Designing a minibinder for a Chitinophaga globin

Target, a globin from Chitinophaga: MAQKETRVITVVDQKITGLPRGTYALLELYCTDLDCDCRNVYINVINQAFDAPLATISYGWEELAFYKEWMGGDDEMLAEFKGPALTTFATQSQFAQRWLEILTDILNTDVAYVNRLQQHYQLVKTSIKDKQIKK

Starting binder: NKELEKVIERIFKIYRHEVRKLGLDEIYSEDELKSAEDEARKLYEGKDAKEALEEIRRKIENIDPEKKFLLFKLLELMEKHISYYYRKLQKQ

Predicted complex (target, then binder):
């Protein structure tokens, strides 16, 4: 079920997009700490032709004020965590800024995708809780 | 400097959060994760924010990001958050 919900994007025309032709997967990474209420996802843009992610994008679905309570810091740092934004903690490819533009449009316009991200976040937390109970 | 220590405590929480989210705790041992923190701690201990920033920025310029990835990324976080803290102090 989770594999069926992983988003895939096919790039056909490199001159129009500025991206290598091919199929890209948007891999979702979530925090596995049950005590953490981060409400955030990292999206890794993956293409099998490349050794590393082309971009790692941070996205949070709550308002900025929520993240101010969570992490502190100035508005620039909070906007980076809430995103969509390239995370400074990951290495980014030369294509990362272009992928950020594409992901920003998707995250701003595709309500169903954003809802799935939230649902997947909760599923990860539930899965970790169930494993701890079996101990 | 109690306020700088609070900033550092938050940075290390964010660092560990990033490590978990990117799965880096499956690549690096706890000793390696802690070693980066210990090395970073030496750069700010006994210093004010300005002195700490100068040491951190110099260290960033002198390390190989591929050989000392964890330390490099942790120092980037520290530079950003401590820089904000220092600019905030100067406005008062």
């Amino acid at each position: 079920m989770a594999q069926k919900e992983t988003r895939v994007i096919t790039v056909v025309d490199q001159k129009i997009t500025g991206l290598p032709r091919g199929t890209y997967a948007l891999l979702e990474l979530y925090c596995t700490d049950l005590d953490c209420d981060c409400r955030n996802v990292y999206i890794n843009v993956i293409n099998q032709a490349f050794d590393a992610p082309l971009a790692t994008i941070s996205y949070g679905w709550e308002e900025l004020a929520f993240y101010k309570e969570w992490m502190g810091g100035d508005d620039e740092m909070l906007a980076e965590f809430k995103g969509p934004a390239l995370t400074t903690f990951a290495t980014q490819s030369q294509f990362a800024q272009r992928w950020l533009e594409i992901l920003t449009d998707i995250l701003n316009t595709d309500v169903a995708y954003v809802n799935r991200l939230q649902q997947h976040y909760q599923l990860v937390k539930t899965s970790i809780k169930d494993k701890q109970i079996k101990k | 400097n109690k306020e700088l220590e609070k900033v550092i405590e938050r940075i290390f929480k964010i660092y560990r959060h990033e490590v978990r989210k990117l799965g880096l705790d499956e690549i690096y041992s706890e000793d390696e994760l802690k070693s980066a923190e210990d090395e970073a701690r030496k750069l700010y201990e006994g210093k004010d924010a300005k002195e700490a920033l100068e040491e951190i920025r110099r260290k960033i310029e002198n390390i190989d990001p591929e050989k000392k990835f964890l330390l490099f990324k942790l120092l980037e976080l520290m530079e950003k958050h401590i820089s904000y803290y220092y600019r905030k102090l100067q406005k008062q």

All structures and binding outcomes described here are computed, not measured.

1. Is it worth giving the binder glutamine in place of Leu22 and phenylalanine in place of Leu77? Prediction: probably not; binding is expected to fall. In the starting design, Leu22 in helix 1 rests against target Tyr42 and Phe89, while Leu77 in helix 4 grazes target Thr88. The mutant cannot be placed reliably on the target, so its contacts offer no explanation. The starting design remains the current lead.

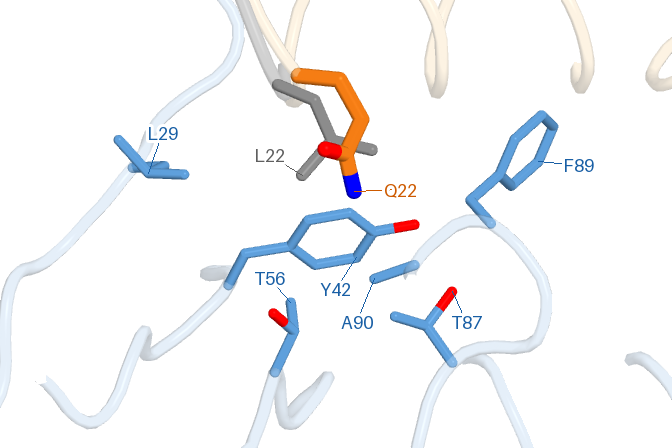
Glutamine in place of binder Leu22 near target Tyr42 and Phe89, with the old side chain gray, the new one orange and target residues blue. Here and below, any dashes link polar atoms that lie close in one sampled model; some don't hold up in repeat predictions, and the text doesn't count them.

2. Would a mutant with isoleucine in place of Lys21 bind less well than the current lead? Prediction: no, it would bind better. This helix 1 lysine lies against target Tyr30, Cys31, Val41 and Tyr42 and hydrogen-bonds to Asn40. Isoleucine gives up that bonding and Val41 but reaches Leu29. The largely nonpolar patch seems to prefer a branched hydrocarbon to a charged chain. This mutant becomes the lead.

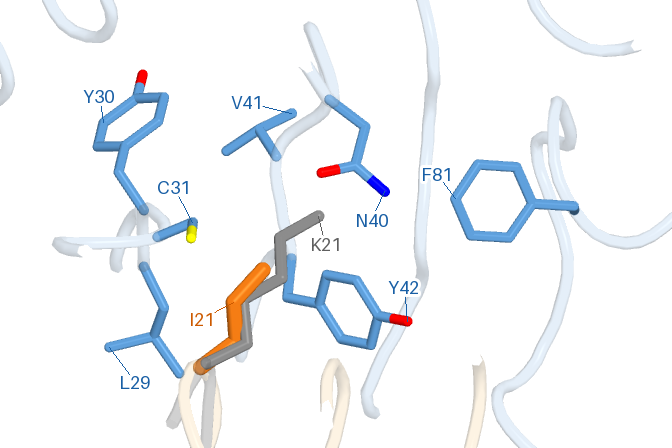
Isoleucine in place of binder Lys21, with target Leu29, Tyr30, Cys31, Asn40 and Tyr42.

3. Are phenylalanine in place of Arg20, glutamine in place of Leu22 and aspartate in place of Leu24 together affinity-enhancing, affinity-reducing or neutral? Prediction: strongly affinity-reducing. Phenylalanine still touches target Asp33 but cannot keep arginine's salt bridge. Leu24, in the loop after helix 1, leans on target Phe89, which both new polar residues merely brush. Poorer nonpolar cover for that ring may contribute. The lead stands.

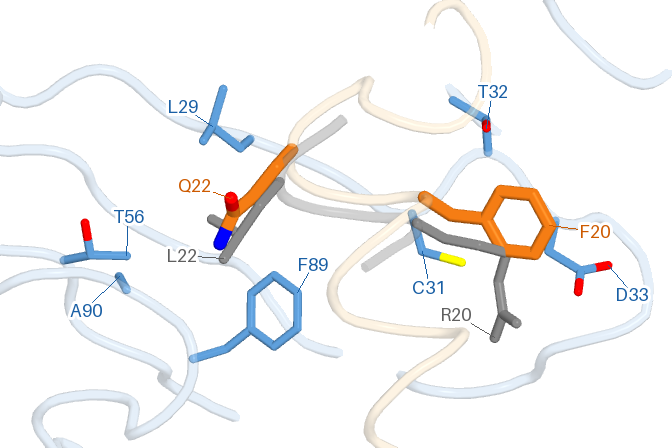
Glutamine in place of binder Leu22 and phenylalanine in place of Arg20, with target Asp33, Phe89 and Ala90.

4. Is phenylalanine in place of Arg10 worth having? Prediction: not for binding; little change is expected. In helix 1, arginine lies along target Gly72, Gly73 and Met77. The ring keeps Met77 and trades the glycines for Met71, apparently an even exchange. The swap is not kept.

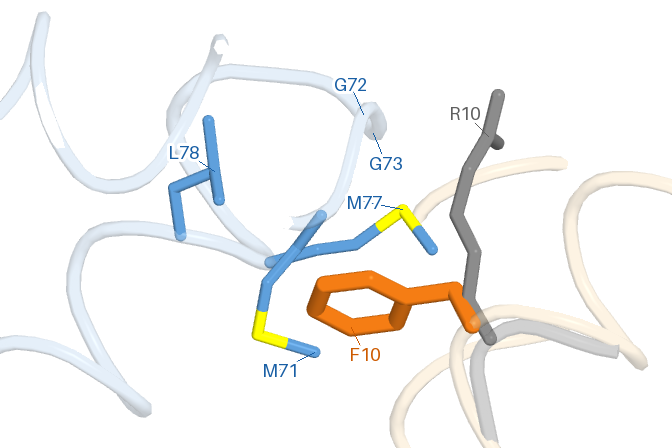
Phenylalanine in place of binder Arg10, with target Met71, Gly72, Gly73 and Met77.

5. Would serine in place of Ile14, serine in place of Glu18 and lysine in place of Arg20 weaken binding? Prediction: no, the mutant would bind better. Within helix 1, position 14 moves from target Met71 to Met77 and Phe81. Ser18 preserves the hydrogen bond to target Tyr42 and the contact with Phe89. Lys20 touches target Thr32 and Asp33, without the salt bridge. Smaller side chains may let the helix settle more comfortably, though no single swap can take the credit. All three carry forward.

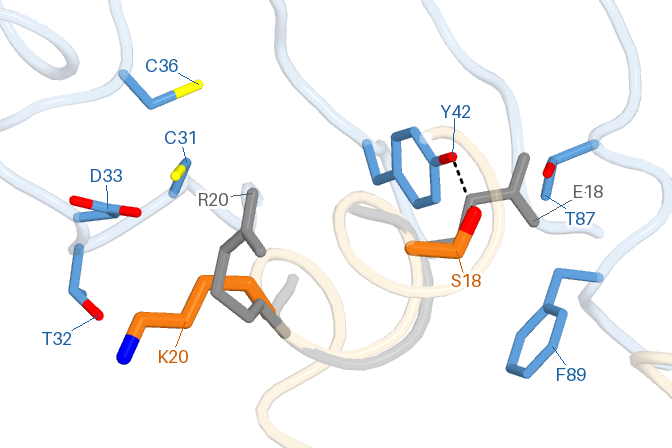
Serine in place of binder Glu18 and lysine in place of Arg20, with target Thr32, Asp33, Tyr42 and Phe89.

6. How should histidine in place of Tyr15 be classified: affinity-enhancing, affinity-reducing or neutral? Prediction: affinity-reducing, by a wide margin. Both rings touch target Phe89 from helix 1, but histidine is smaller and more polar, and probably makes a poorer partner. Binder Ser14 also loses touch with target Met77 and Phe81, suggesting that the helix shifts. The lead keeps its tyrosine.

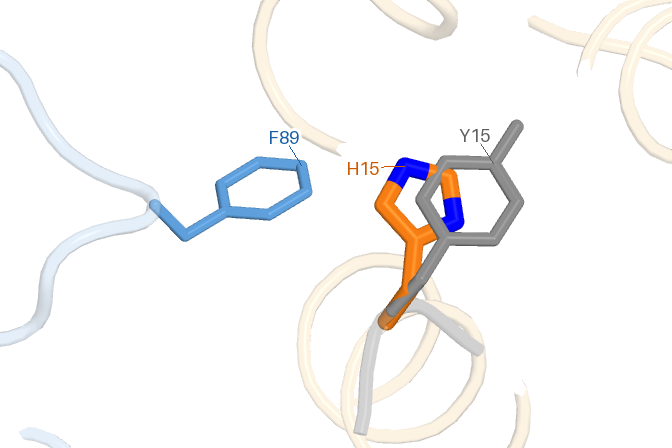
Histidine in place of binder Tyr15, with target Phe89.

7. Is it worth putting histidine in place of Lys73, arginine in place of His81 and tyrosine in place of Arg87, all in helix 4? Prediction: probably not; a steep fall in binding is expected. Lys73 hydrogen-bonds to the target backbone at Thr88 and Ala90, whereas histidine bonds to Thr91. Arg81 gains a salt bridge to target Glu80 but loses histidine's hydrogen bond to Asp74. Tyr87 finds no lasting partner. The new bonds apparently fail to repay the old, and the lead is unchanged.

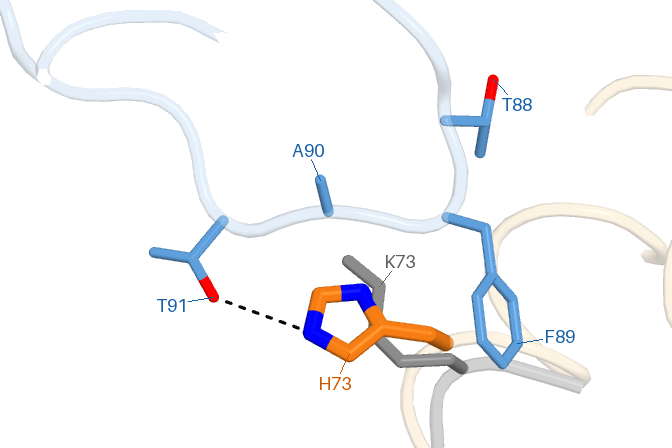
Histidine in place of binder Lys73, with target Thr88, Phe89, Ala90 and Thr91.

8. Would glutamate in place of Lys20, with arginine in place of Lys73, bind less well than the current lead? Prediction: yes, less well. Glu20 forms hydrogen bonds with target Thr32 but leaves Asp33, whose like charge may repel it. Arg73 keeps the backbone bond to target Thr88 and loses Ala90, so retaining the charge does not preserve the fit. Either swap could be responsible, and neither is kept.

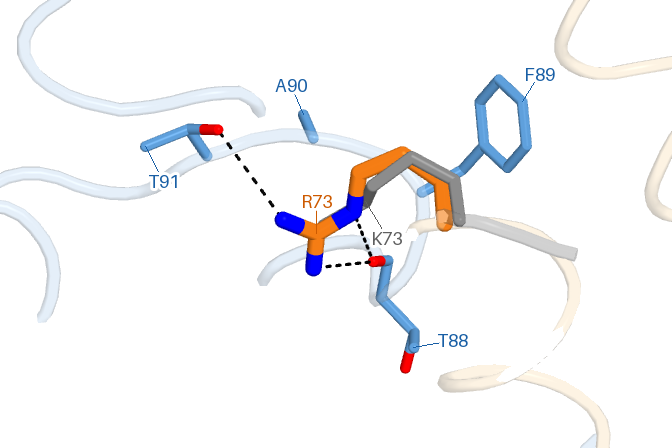
Arginine in place of binder Lys73, with target Thr88, Phe89 and Ala90.

9. Is phenylalanine in place of Arg10, paired with glutamine in place of Lys88, affinity-enhancing, affinity-reducing or neutral? Prediction: affinity-enhancing. The ring gives up arginine's hydrogen bond to the target Met71 backbone but spreads across Met71, Gly72, Gly73, Met77 and Leu78, a surface suited to nonpolar packing. Binder His17 gains a hydrogen bond to target Asn40. Neither residue at position 88, in helix 4, holds a steady contact. Since Phe10 alone is neutral in mutant 4, the gain may depend on Gln88 or on the swaps from mutant 5. The pair joins the lead.

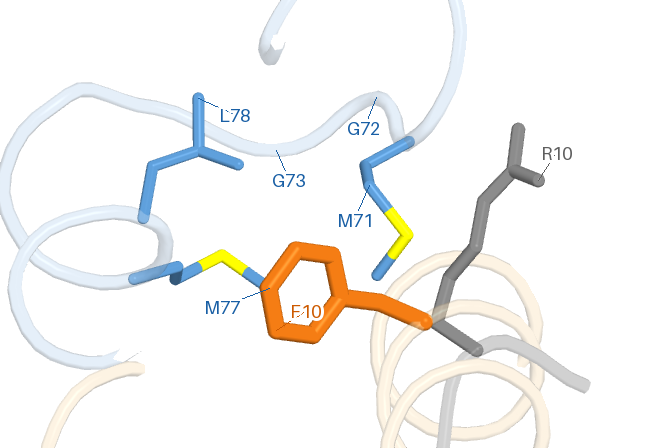
Phenylalanine in place of binder Arg10, with target Met71, Gly72, Gly73, Met77 and Leu78.

10. Is isoleucine in place of Tyr84 worthwhile? Prediction: not for binding, which should stay about the same. This helix 4 position loses its hydrogen bond to target Asp74 but still touches target Glu76 and Met77. Binder Arg87 and Gln88 pick up polar contacts with those acidic residues, perhaps compensating. The lead retains Tyr84.

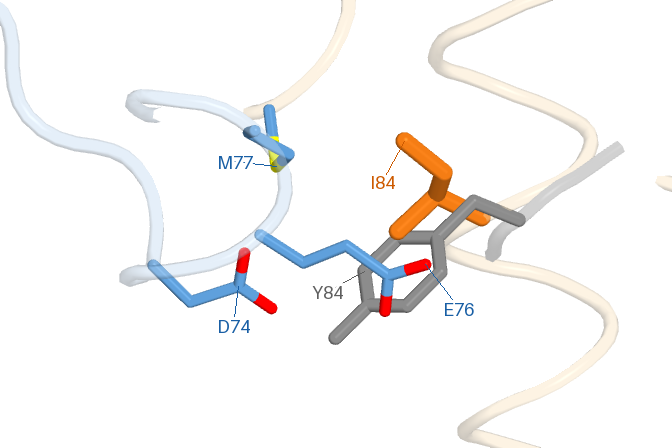
Isoleucine in place of binder Tyr84, with target Asp74, Glu76 and Met77.

11. Would tyrosine in place of Leu74, valine in place of Glu76 and valine in place of Leu77 weaken binding? Prediction: yes, severely. All three sit in binder helix 4. Tyr74 loses leucine's glancing contact with target Phe89, and Val76 settles against target Thr88. Val77 keeps Thr88 but no longer reaches Phe89. Withdrawing from that ring may hurt, though these modest changes hardly explain so large a drop. None is kept.

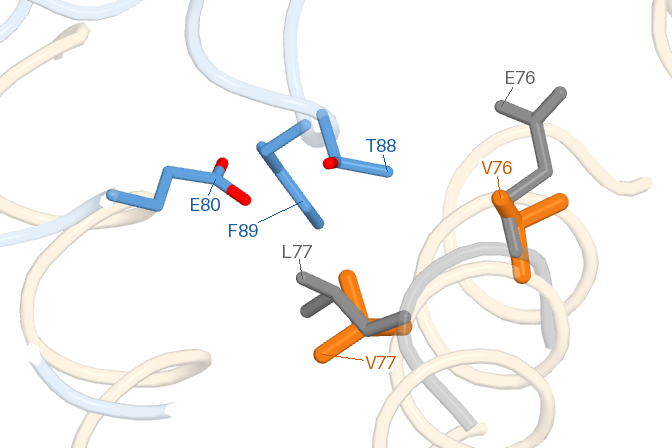
Valines in place of binder Leu77 and Glu76, with target Glu80, Thr88 and Phe89.

12. Which describes methionine in place of Ile21, with valine in place of His81: affinity-enhancing, affinity-reducing or neutral? Prediction: neutral. Methionine covers much the same target patch, leaving Leu29 and adding Cys31 and Asn40. Valine, like histidine, rests on target Met77. The packing seems roughly equivalent, and the lead stays.

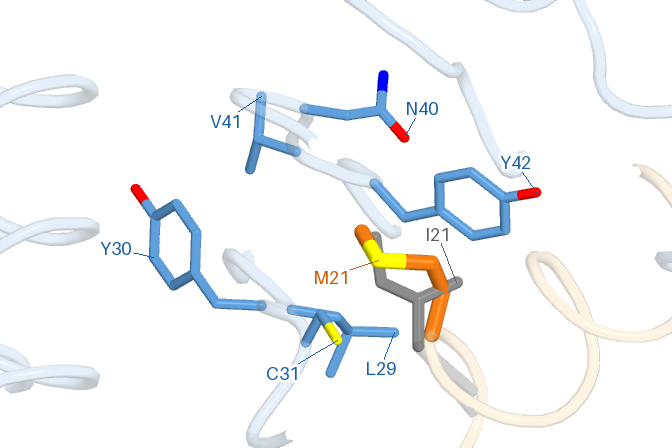
Methionine in place of binder Ile21, with target Leu29, Tyr30, Cys31, Asn40, Val41 and Tyr42.

13. Is it worth trying arginine in place of Lys20 and phenylalanine in place of Tyr84? Prediction: probably not; weaker binding is expected. Arg20 restores the salt bridge to target Asp33 and trades Thr32 for Cys31. Phe84, lacking a hydroxyl, loses the bond to target Asp74, and also leaves Met77. Mutant 10 tolerates losing that bond, so the lost packing or the arginine may matter more. Both swaps are dropped.

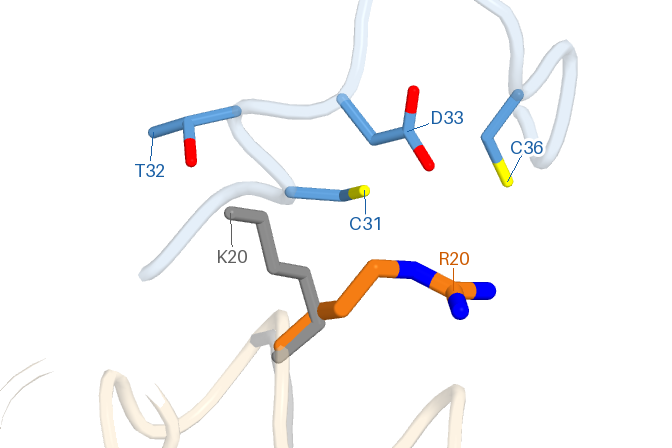
Arginine in place of binder Lys20, with target Cys31, Thr32 and Asp33.

14. Would isoleucine in place of His17, arginine in place of Ser18 and asparagine in place of Leu77 bind less well than the current lead? Prediction: yes, far less well. From helix 1, His17 touches target Cys38, Tyr42 and Phe81 and hydrogen-bonds to Asn40. Isoleucine keeps only Phe81, turning toward Trp70 and Met71. Arg18 adds a salt bridge to target Glu80, and Asn77 a hydrogen bond to Thr88, but these may be poor substitutes for histidine's fit. The lead holds.

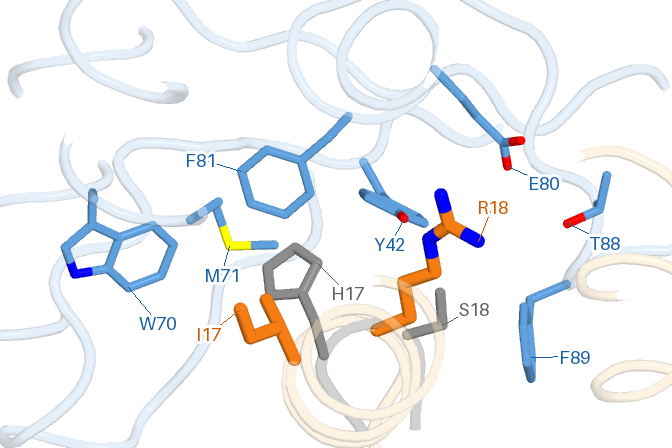
Isoleucine in place of binder His17 and arginine in place of Ser18, with target Tyr42, Trp70, Met71, Glu80 and Phe81.

15. Do arginine in place of His17, glutamate in place of Leu24 and serine in place of Lys73 enhance affinity, reduce it or leave it alone? Prediction: they reduce it sharply. Arg17 loses target Asn40 and Tyr42, Glu24 only skims Phe89, and the short Ser73 makes no bonds to the Thr88 and Ala90 backbone. Any of these losses could contribute. The mutant is set aside.

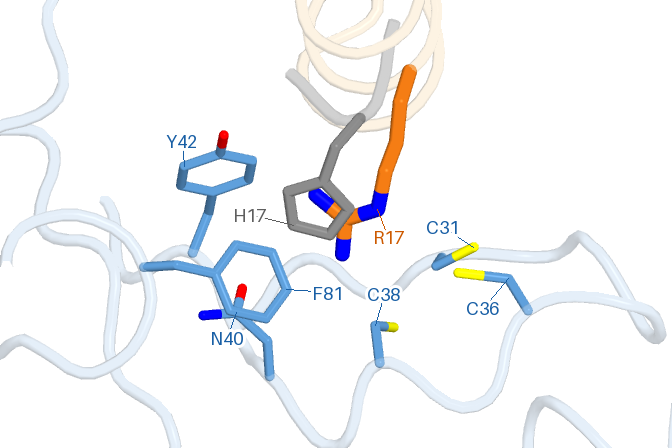
Arginine in place of binder His17, with target Cys38, Asn40, Tyr42 and Phe81.

16. Is asparagine in place of Phe10, with glutamate in place of His17, worth adopting? Prediction: probably not; binding is expected to drop substantially. The small, polar Asn10 loses target Met71 and Leu78. Glu17 loses target Asn40 and Tyr42 and brings a charge against Trp70 and Phe81, which is likely costly. The lead keeps both its rings.

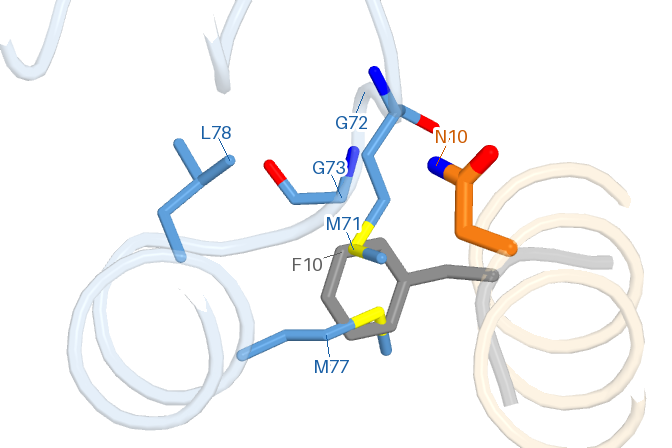
Asparagine in place of binder Phe10, with target Met71, Gly72, Gly73, Met77 and Leu78.

17. Would arginine in place of Glu76 and tyrosine in place of His81 weaken binding? Prediction: no, the mutant would bind better. Binder Glu76 scarcely reaches target Thr88, whereas the longer arginine hydrogen-bonds to its backbone, a bond that binder Lys73 now gives up. Tyr81 keeps the contact with target Met77 and adds a hydrogen bond to Glu80. Binder Phe10 and Ser14 also gain contact with target Phe81. Both new hydrogen-bond donors plausibly help, though their shares are unknown. This mutant becomes the lead.

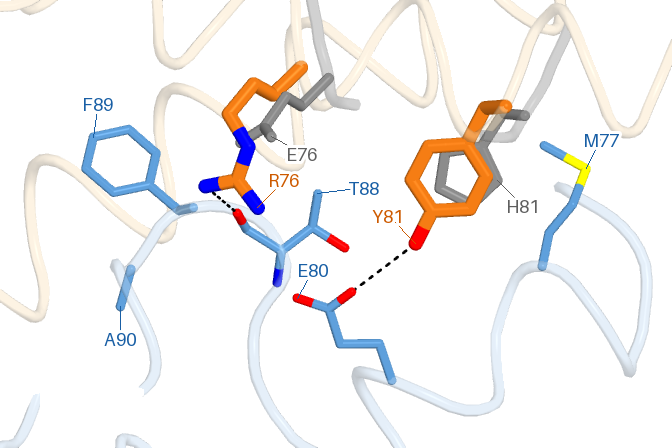
Tyrosine in place of binder His81 and arginine in place of Glu76, with target Met77, Glu80 and Thr88.

The best design overall is mutant 17, which carries Phe10, Ser14, Ser18, Lys20, Ile21, Arg76, Tyr81 and Gln88. It is predicted to bind far better than the starting design, with a confidently modelled interface.

Final binder: NKELEKVIEFIFKSYRHSVKILGLDEIYSEDELKSAEDEARKLYEGKDAKEALEEIRRKIENIDPEKKFLLFKLLRLMEKYISYYYRQLQKQ

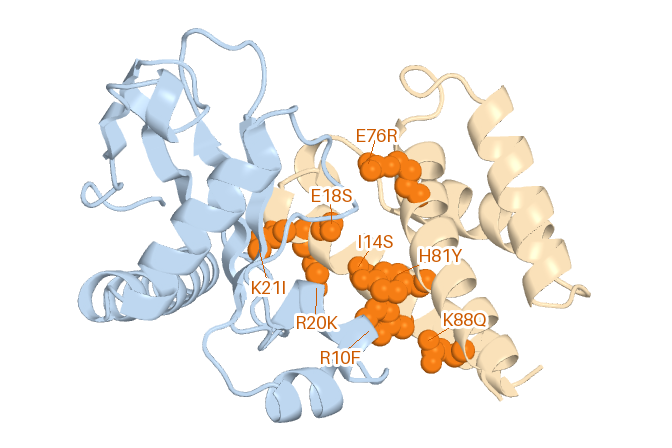
The final complex, with the target pale blue, the binder pale orange and side chains that differ from the start as orange spheres.

The predictions favor a binder whose helix 1 covers the target's nonpolar patches. Target Phe89 is surrounded by binder Tyr15, Val19, Leu22 and Leu24. Position 21 suits a hydrophobic side chain against target Tyr30 and Tyr42, and the best design lays Phe10 across target Met71, Met77 and Leu78. Between them, His17 combines ring packing with a hydrogen bond to target Asn40. Small serines fit at 14 and 18, and lysine at 20 faces target Asp33.

In helix 4, the predictions favor hydrogen-bond donors: Lys73 and Arg76 for the target loop from Thr88 to Thr91, and Lys80 and Tyr81 for target Glu80. Binder position 84 accepts isoleucine as well as tyrosine.

They disfavor shrinking Tyr15 to histidine. Mutants that make Leu22 or Leu24 polar, or replace His17, Lys73 or Leu77, also lose predicted binding, although those swaps always come with others. A new salt bridge is no assurance of a predicted gain, particularly when existing packing or hydrogen bonds are lost along with it.